# Mutating a nanobody against a bacterial four-helix bundle

The target is a four-helix bundle protein from bacteria: MKEDMKERTFQFATRIVKLCRVLDDTPGAARTLAKQLLRSGTSIGANVEEGQGSQSKADFVSKYSIACKEARETHYWLRLLVASELMTESRLSELIDESNQLIAILTTIIKKTKEGMK

The starting binder is a nanobody: DVQLVESGGGLVQPGGSLRLSCAASESISSRTPMAWYRQGPGEQRELVAVITGSVPLIYADSVKGRFTISRDNAKNMVYLLMSNLRPEDTAVYYCNRLNGTPWGQGTQVTVSS

Structure prediction before any mutation:
Amino acid sequence: MKEDMKERTFQFATRIVKLCRVLDDTPGAARTLAKQLLRSGTSIGANVEEGQGSQSKADFVSKYSIACKEARETHYWLRLLVASELMTESRLSELIDESNQLIAILTTIIKKTKEGMK
Amino acid sequence: DVQLVESGGGLVQPGGSLRLSCAASESISSRTPMAWYRQGPGEQRELVAVITGSVPLIYADSVKGRFTISRDNAKNMVYLLMSNLRPEDTAVYYCNRLNGTPWGQGTQVTVSS
């Protein structure tokens, strides 16, 4: 379980970095949104890594809740890039889908863990 | 939309085993998380197990160690191998994408002597 999420969120982060490099070549709104996207998109995996090293269920839930929040923010930025016509849907559809899947997975893990704390 | 059909349920004695199958009408990405749920008499539907890729992600505490979720992407199938069944496992079992809709008919599992 933990190893799958670490690798999955790491691979997602690498895709986000590649996208942000492309966006950074375009001055204005694209470059500005790239900075926000880079921070949120790479923070998902960073918080998953920290959560897997946690010493308590409460700390784990805290870190994974942050990861989930960052996944929701990332999903928003990706959809905004498409809606603003800074990127095409065909270019971003896989990343948008993956971010949505990460939200669902993280939400489910958090809920399951909270149930075990009662 | 992809249709999911559950099968493999039946009547079994306590301690018995069953393998439930979930057939998808078309290929589902191996990255899409798939899940088994169950709903007992008068109960709300509850999550039983989740698989992402080929790796099980979550098991409900009540089934941990007894149930195994797996998938065969080449056959568009998801499985739930249930061992050491107990009367409290009696339920209609449903397969879906994690947090997906709509729900199929499910497959009835009844554990009774």

The site joins the target's N-terminal region, from M1 to R8, with a helical stretch from E98 to K112. Nonpolar A104, I105 and I109 lie among polar Q101 and T108 and charged residues such as D4, R8, E98 and K112. The nanobody meets this surface with its three binding loops (CDRs) and part of its framework. Numbering is sequential along each chain.

Nothing here is measured: the structures are predictions, and every outcome is a computational judgment of the interface.

## 1. P33->Y/T52->D

The first variant, P33->Y/T52->D, is expected to enhance affinity and becomes the incumbent, the design that later variants build on until it is beaten.

In CDR1, the original proline rests against the target's Q101 and I105. Tyrosine keeps that packing, lies against and hydrogen-bonds to target R8, and adds a backbone hydrogen bond to Q101. In CDR2, T52 only grazes the target's D4, R8 and I105, whereas aspartate forms a salt bridge with R8. Elsewhere, binder T32 now meets Q101, while binder L57 and I58 let go of target I109.

Arginine offers both a flat surface for an aromatic ring and a positive charge for a carboxylate. Engaging both plausibly explains the gain, though the two mutations' contributions cannot be separated.

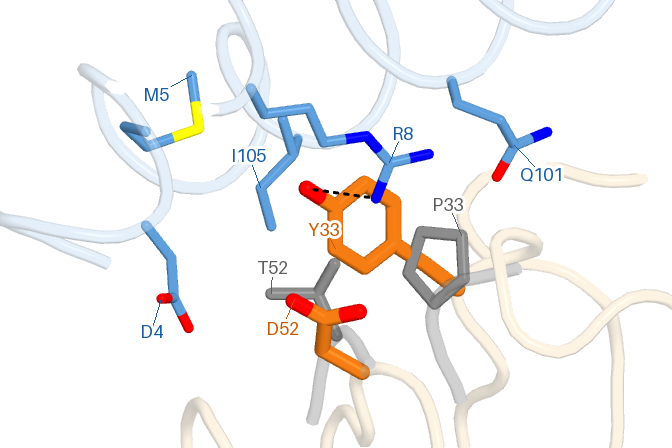
P33->Y/T52->D near target R8, Q101 and I105, with old side chains gray, new ones orange and target residues blue. These views use one predicted model apiece and draw its polar contacts as dashes; only those that persist from model to model count as bonds in the text.

## 2. Y33->N/L98->A

With Y33->N/L98->A, the modelled interaction gets much weaker, so the incumbent stays. Binder L98, in CDR3, covers the target's A104, I105 and T108. Alanine has far less surface to offer there, and asparagine lacks the ring that lies against R8. Lost packing is a likely cause, but the variant has no reliable predicted pose, so its new contacts are unknown.

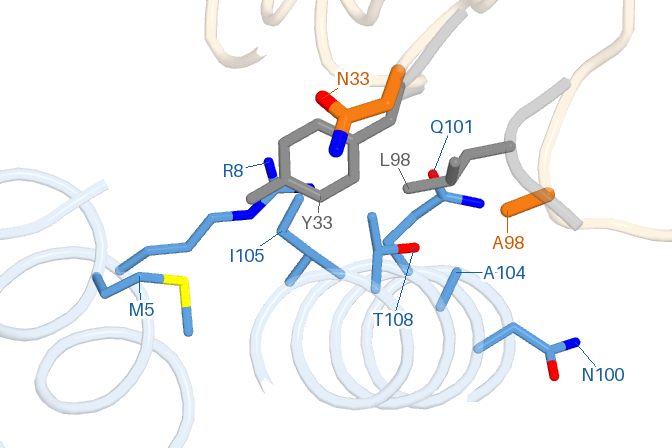
Y33->N/L98->A overlaid on the incumbent's pose, near target R8, A104 and I105.

## 3. Y33->H/N99->T

Y33->H/N99->T is predicted to be very damaging and is dropped. The incumbent's N99 touches target A104 and hydrogen-bonds to its backbone. Threonine may be too short to make that bond, just as histidine may not match tyrosine's reach toward R8. Without a dependable model of the complex, both ideas remain inferences.

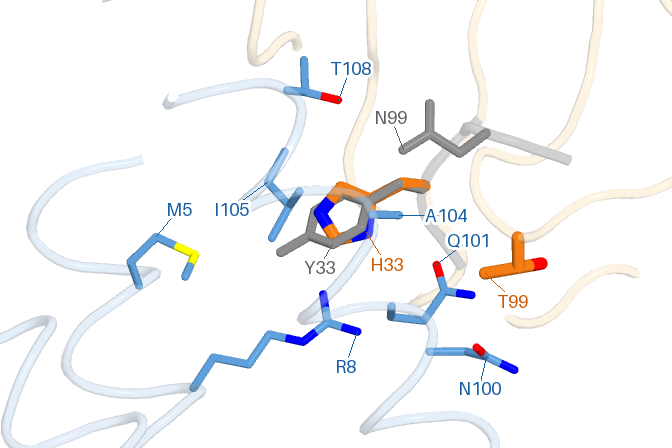
Y33->H/N99->T placed on the incumbent's pose, beside target R8, Q101 and A104.

## 4. Y33->F/L57->I/L98->S

Predicted affinity falls sharply with Y33->F/L57->I/L98->S, and none of the three is kept. In the incumbent, all three positions touch target I105. Phenylalanine removes a hydroxyl, isoleucine moves a branch closer to the backbone, and serine trades nonpolar bulk for a small polar group. Any of these could loosen the fit, but the new arrangement is unresolved.

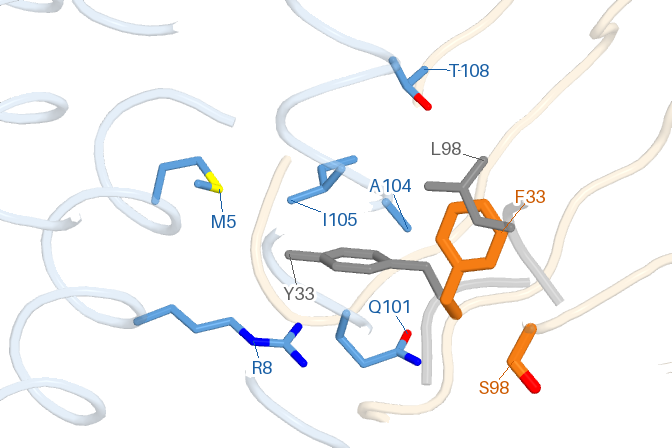
Y33->F/L98->S overlaid on the incumbent's pose, with target R8, I105 and T108.

## 5. L57->M/Y59->L

L57->M/Y59->L is expected to reduce affinity greatly, leaving the incumbent in place. Binder L57 leans on target I105, and Y59 uses its backbone to hydrogen-bond to target K112. Leucine could make the same backbone bond, so that contact alone does not explain the loss. The tyrosine ring may support the loop, or flexible methionine may fit less snugly, but no trustworthy pose emerges to decide.

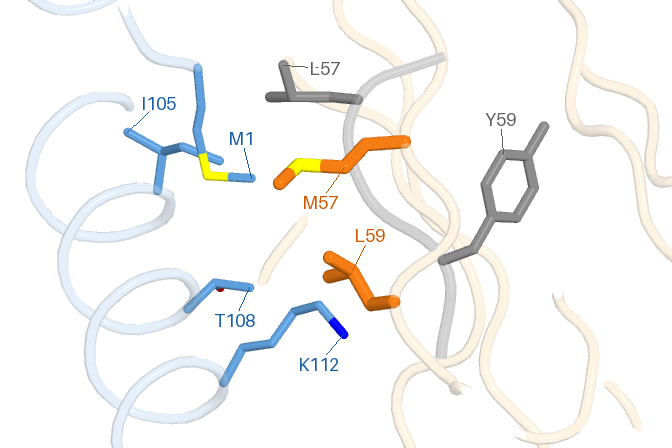
L57->M/Y59->L set on the incumbent's pose, near target I105, T108 and K112.

## 6. R31->K/L57->F

The pair R31->K/L57->F makes the modelled interaction far weaker and is discarded. Binder R31 forms a salt bridge with target E98 and, despite their like charges, lies against target R8 and bonds to it through the backbone. Lysine retains the charge but loses arginine's broad, flat tip, while phenylalanine brings a rigid ring to the position facing I105. The variant's placement is uncertain, and either change could be responsible.

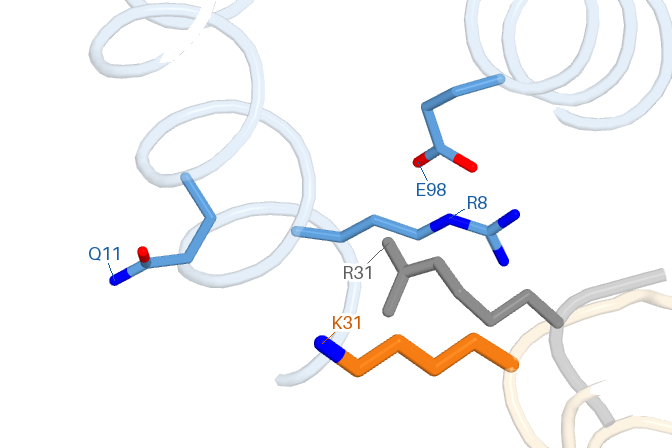
R31->K with target R8, Q11 and E98.

## 7. Y33->G/L98->R

Y33->G/L98->R is predicted to be severely damaging, so the incumbent holds. The variant finds no convincing position on the target. Glycine removes the whole side chain that spans target R8, Q101 and I105, and arginine would put a charge against nonpolar A104 and I105, where shedding water is probably costly.

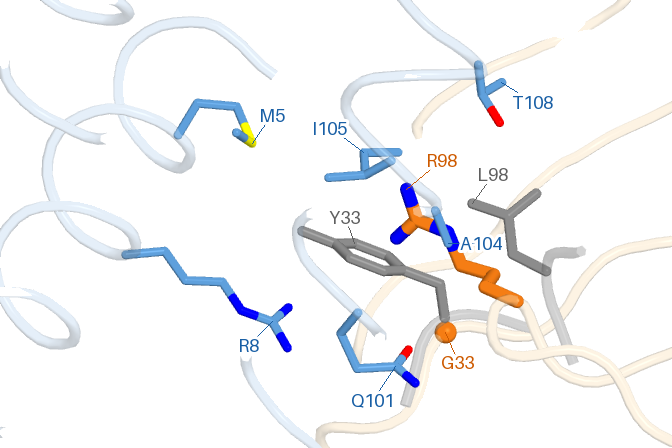
Y33->G/L98->R superimposed on the incumbent's pose, near target R8, A104 and I105.

## 8. Y33->K/L98->I

Introducing Y33->K/L98->I is expected to cut affinity substantially, and neither mutation carries forward. Lysine would place a positive charge where tyrosine hydrogen-bonds to target R8, inviting repulsion. Isoleucine stays nonpolar, though its shape may suit the target's A104, I105 and T108 less well. The prediction is too uncertain to show new contacts.

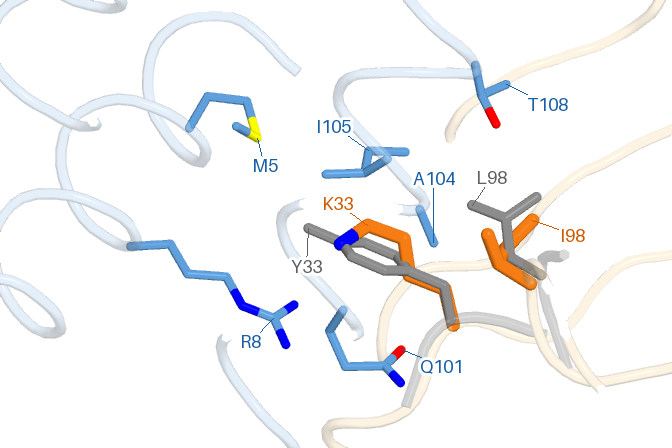
Y33->K/L98->I on the incumbent's pose, beside target R8, I105 and T108.

## 9. Y33->I/N99->F

The modelled interaction weakens greatly with Y33->I/N99->F, which is set aside. Neither new side chain can hydrogen-bond, whereas the incumbent's Y33 bonds to target R8 and its N99 to the backbone of target A104. No clear pose results, and extra nonpolar surface seems a poor exchange for these polar groups.

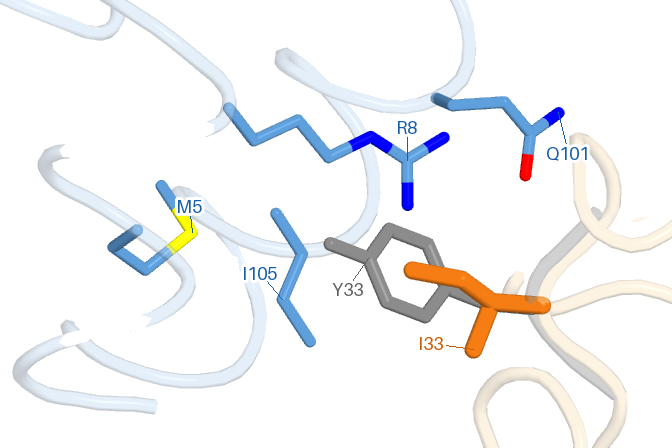
Y33->I overlaid on the incumbent's pose, near target R8, Q101 and I105.

## 10. Y33->N/L98->I

Y33->N/L98->I is predicted to be highly damaging and is not retained. It differs from variant 2 only in having isoleucine instead of alanine at binder position 98, yet it too lacks a reliable pose. Restoring bulk opposite target I105 is therefore not enough. That casts suspicion on the loss of Y33, although position 98 may also need leucine's particular shape.

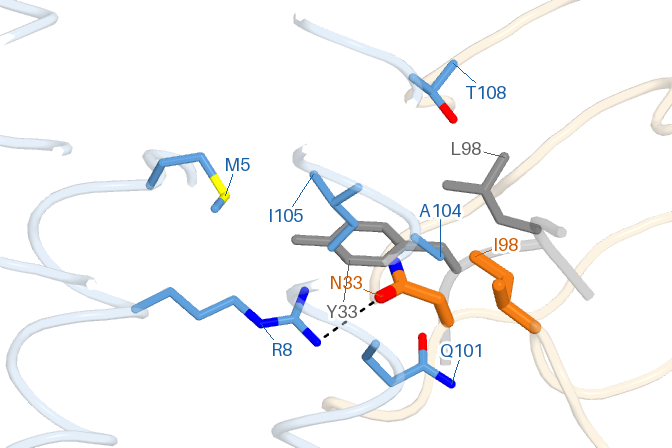
Y33->N/L98->I with target R8, Q101, I105 and T108.

## 11. R31->I/Y33->F

Expected affinity drops steeply for R31->I/Y33->F, and the incumbent is unchanged. Isoleucine cannot reproduce the salt bridge to target E98, and phenylalanine has no hydroxyl to offer target R8. Although the new contacts cannot be read, the result suggests that packing alone is insufficient for this part of CDR1.

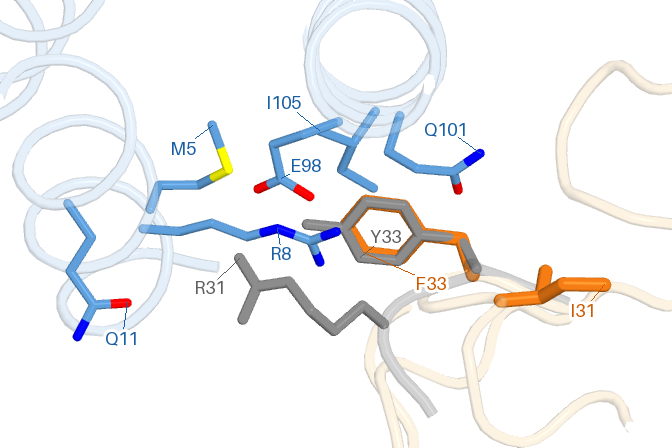
R31->I/Y33->F placed on the incumbent's pose, near target R8, E98 and Q101.

## 12. Y33->P/L98->A

With Y33->P/L98->A, the modelled interaction becomes much weaker, and the variant is rejected. Returning to the starting proline gives up the ring that engages target R8, while alanine trims the side chain covering A104, I105 and T108. Binder D52 is still present, but it does not secure a well-defined pose against these changes.

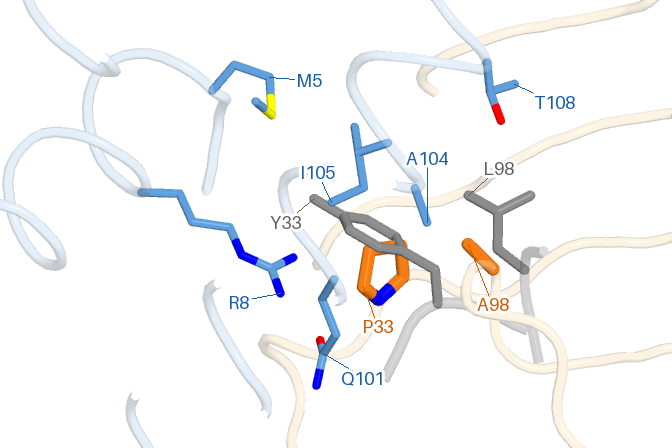
Y33->P/L98->A beside target R8, Q101, A104 and I105.

## 13. R31->K/Y33->D/N99->D

R31->K/Y33->D/N99->D is expected to reduce affinity by a wide margin and goes no further. Aspartate at position 33 might attract target R8, but it sacrifices the ring's packing. At position 99 it lacks the amide hydrogens that asparagine can donate to the backbone of target A104, and lysine may meet E98 differently. With no credible pose, the blame cannot be divided.

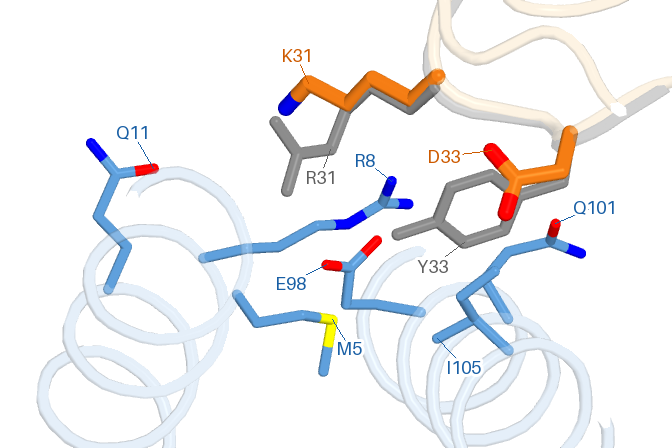
R31->K/Y33->D overlaid on the incumbent's pose, with target R8, E98 and Q101.

## 14. Y33->W/I58->V

The combination Y33->W/I58->V is predicted to be strongly damaging, so the incumbent remains. Tryptophan is aromatic but may be too broad for tyrosine's place among target R8, Q101 and I105. Valine shortens the side chain that rests on target K112. The binding geometry is unsettled, leaving both explanations open.

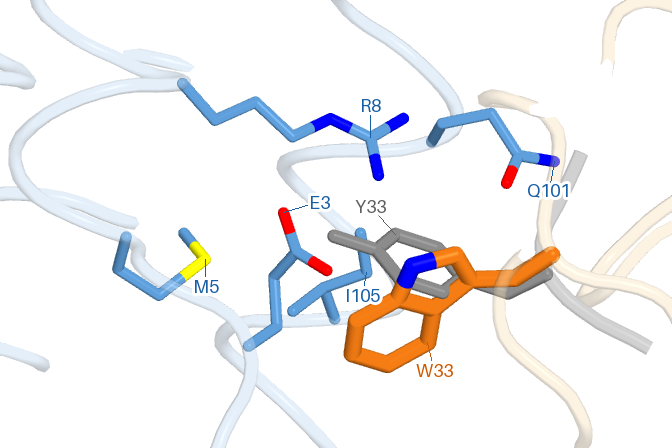
Y33->W near target M5, R8, Q101 and I105.

## 15. V55->I/L57->Y/G100->S

With V55->I/L57->Y/G100->S, the modelled interaction gets much stronger, and this variant becomes the incumbent.

Binder L57 touched target I105; tyrosine preserves that contact and extends to K2 in the target's N-terminal loop. Binder V55 had no consistent contact, and isoleucine just brushes K2. Position 100 in CDR3 makes no lasting contact as either glycine or serine.

An aromatic ring can lie along lysine's hydrocarbon stem, so Y57 may help by bridging the two parts of the site. It is the most visible change, but I55 could contribute, and S100 might stiffen its loop.

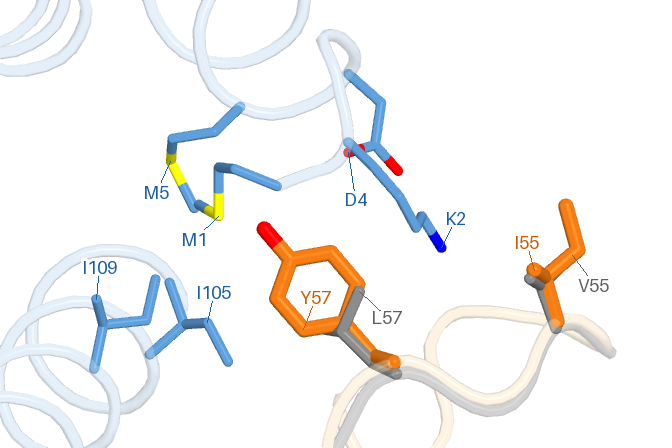
V55->I/L57->Y with target K2, D4, I105 and I109.

## 16. R31->L/T32->S/Y57->F

Against the new incumbent, R31->L/T32->S/Y57->F is expected to reduce affinity greatly and is not adopted. Leucine cannot form the salt bridge to target E98, serine removes a methyl group from the residue touching Q101, and phenylalanine strips the hydroxyl from the ring against K2 and I105. No dependable pose is available. Since Y57 shows only packing in the incumbent, losing R31 is the readier explanation, though an unproven one.

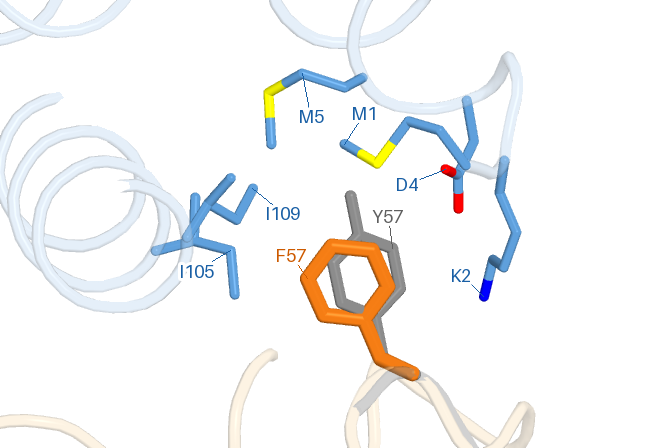
Y57->F superimposed on the incumbent's pose, near target K2 and I105.

## The resulting design

The best design is variant 15, which carries P33->Y/T52->D/V55->I/L57->Y/G100->S and is predicted to bind far more strongly than the start, with a confidently modelled interface.

Its sequence is: DVQLVESGGGLVQPGGSLRLSCAASESISSRTYMAWYRQGPGEQRELVAVIDGSIPYIYADSVKGRFTISRDNAKNMVYLLMSNLRPEDTAVYYCNRLNSTPWGQGTQVTVSS

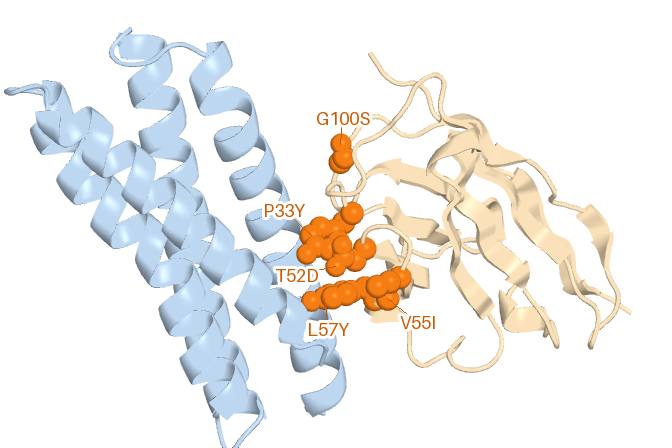
The final complex, with the target pale blue, the binder pale orange and side chains that differ from the start as orange spheres.

## What this target wants from a binder

The predictions favor surrounding target R8 with complementary chemistry: tyrosine at binder position 33 for packing and hydrogen bonding, and aspartate at 52 for a salt bridge, even with target D4 nearby. Arginine at 31 links R8 to target E98.

Around target I105, they favor substantial side chains, namely binder Y33, L98 and Y57, the last also reaching target K2 and arriving together with I55 and S100. Polar contacts complete the interface: binder N99 bonds to the backbone of target A104, while binder D61 and the backbone of Y59 hold target K112.

The predictions argue against shrinking the packing residues, putting charge on the nonpolar patch or removing hydrogen-bonding groups. Every variant replacing binder R31, Y33, L98 or N99 fares far worse, even with similar side chains. Those mutations always come with others, so their individual costs are unknown, but the cautious course is to preserve this core and seek extra contact at its edge.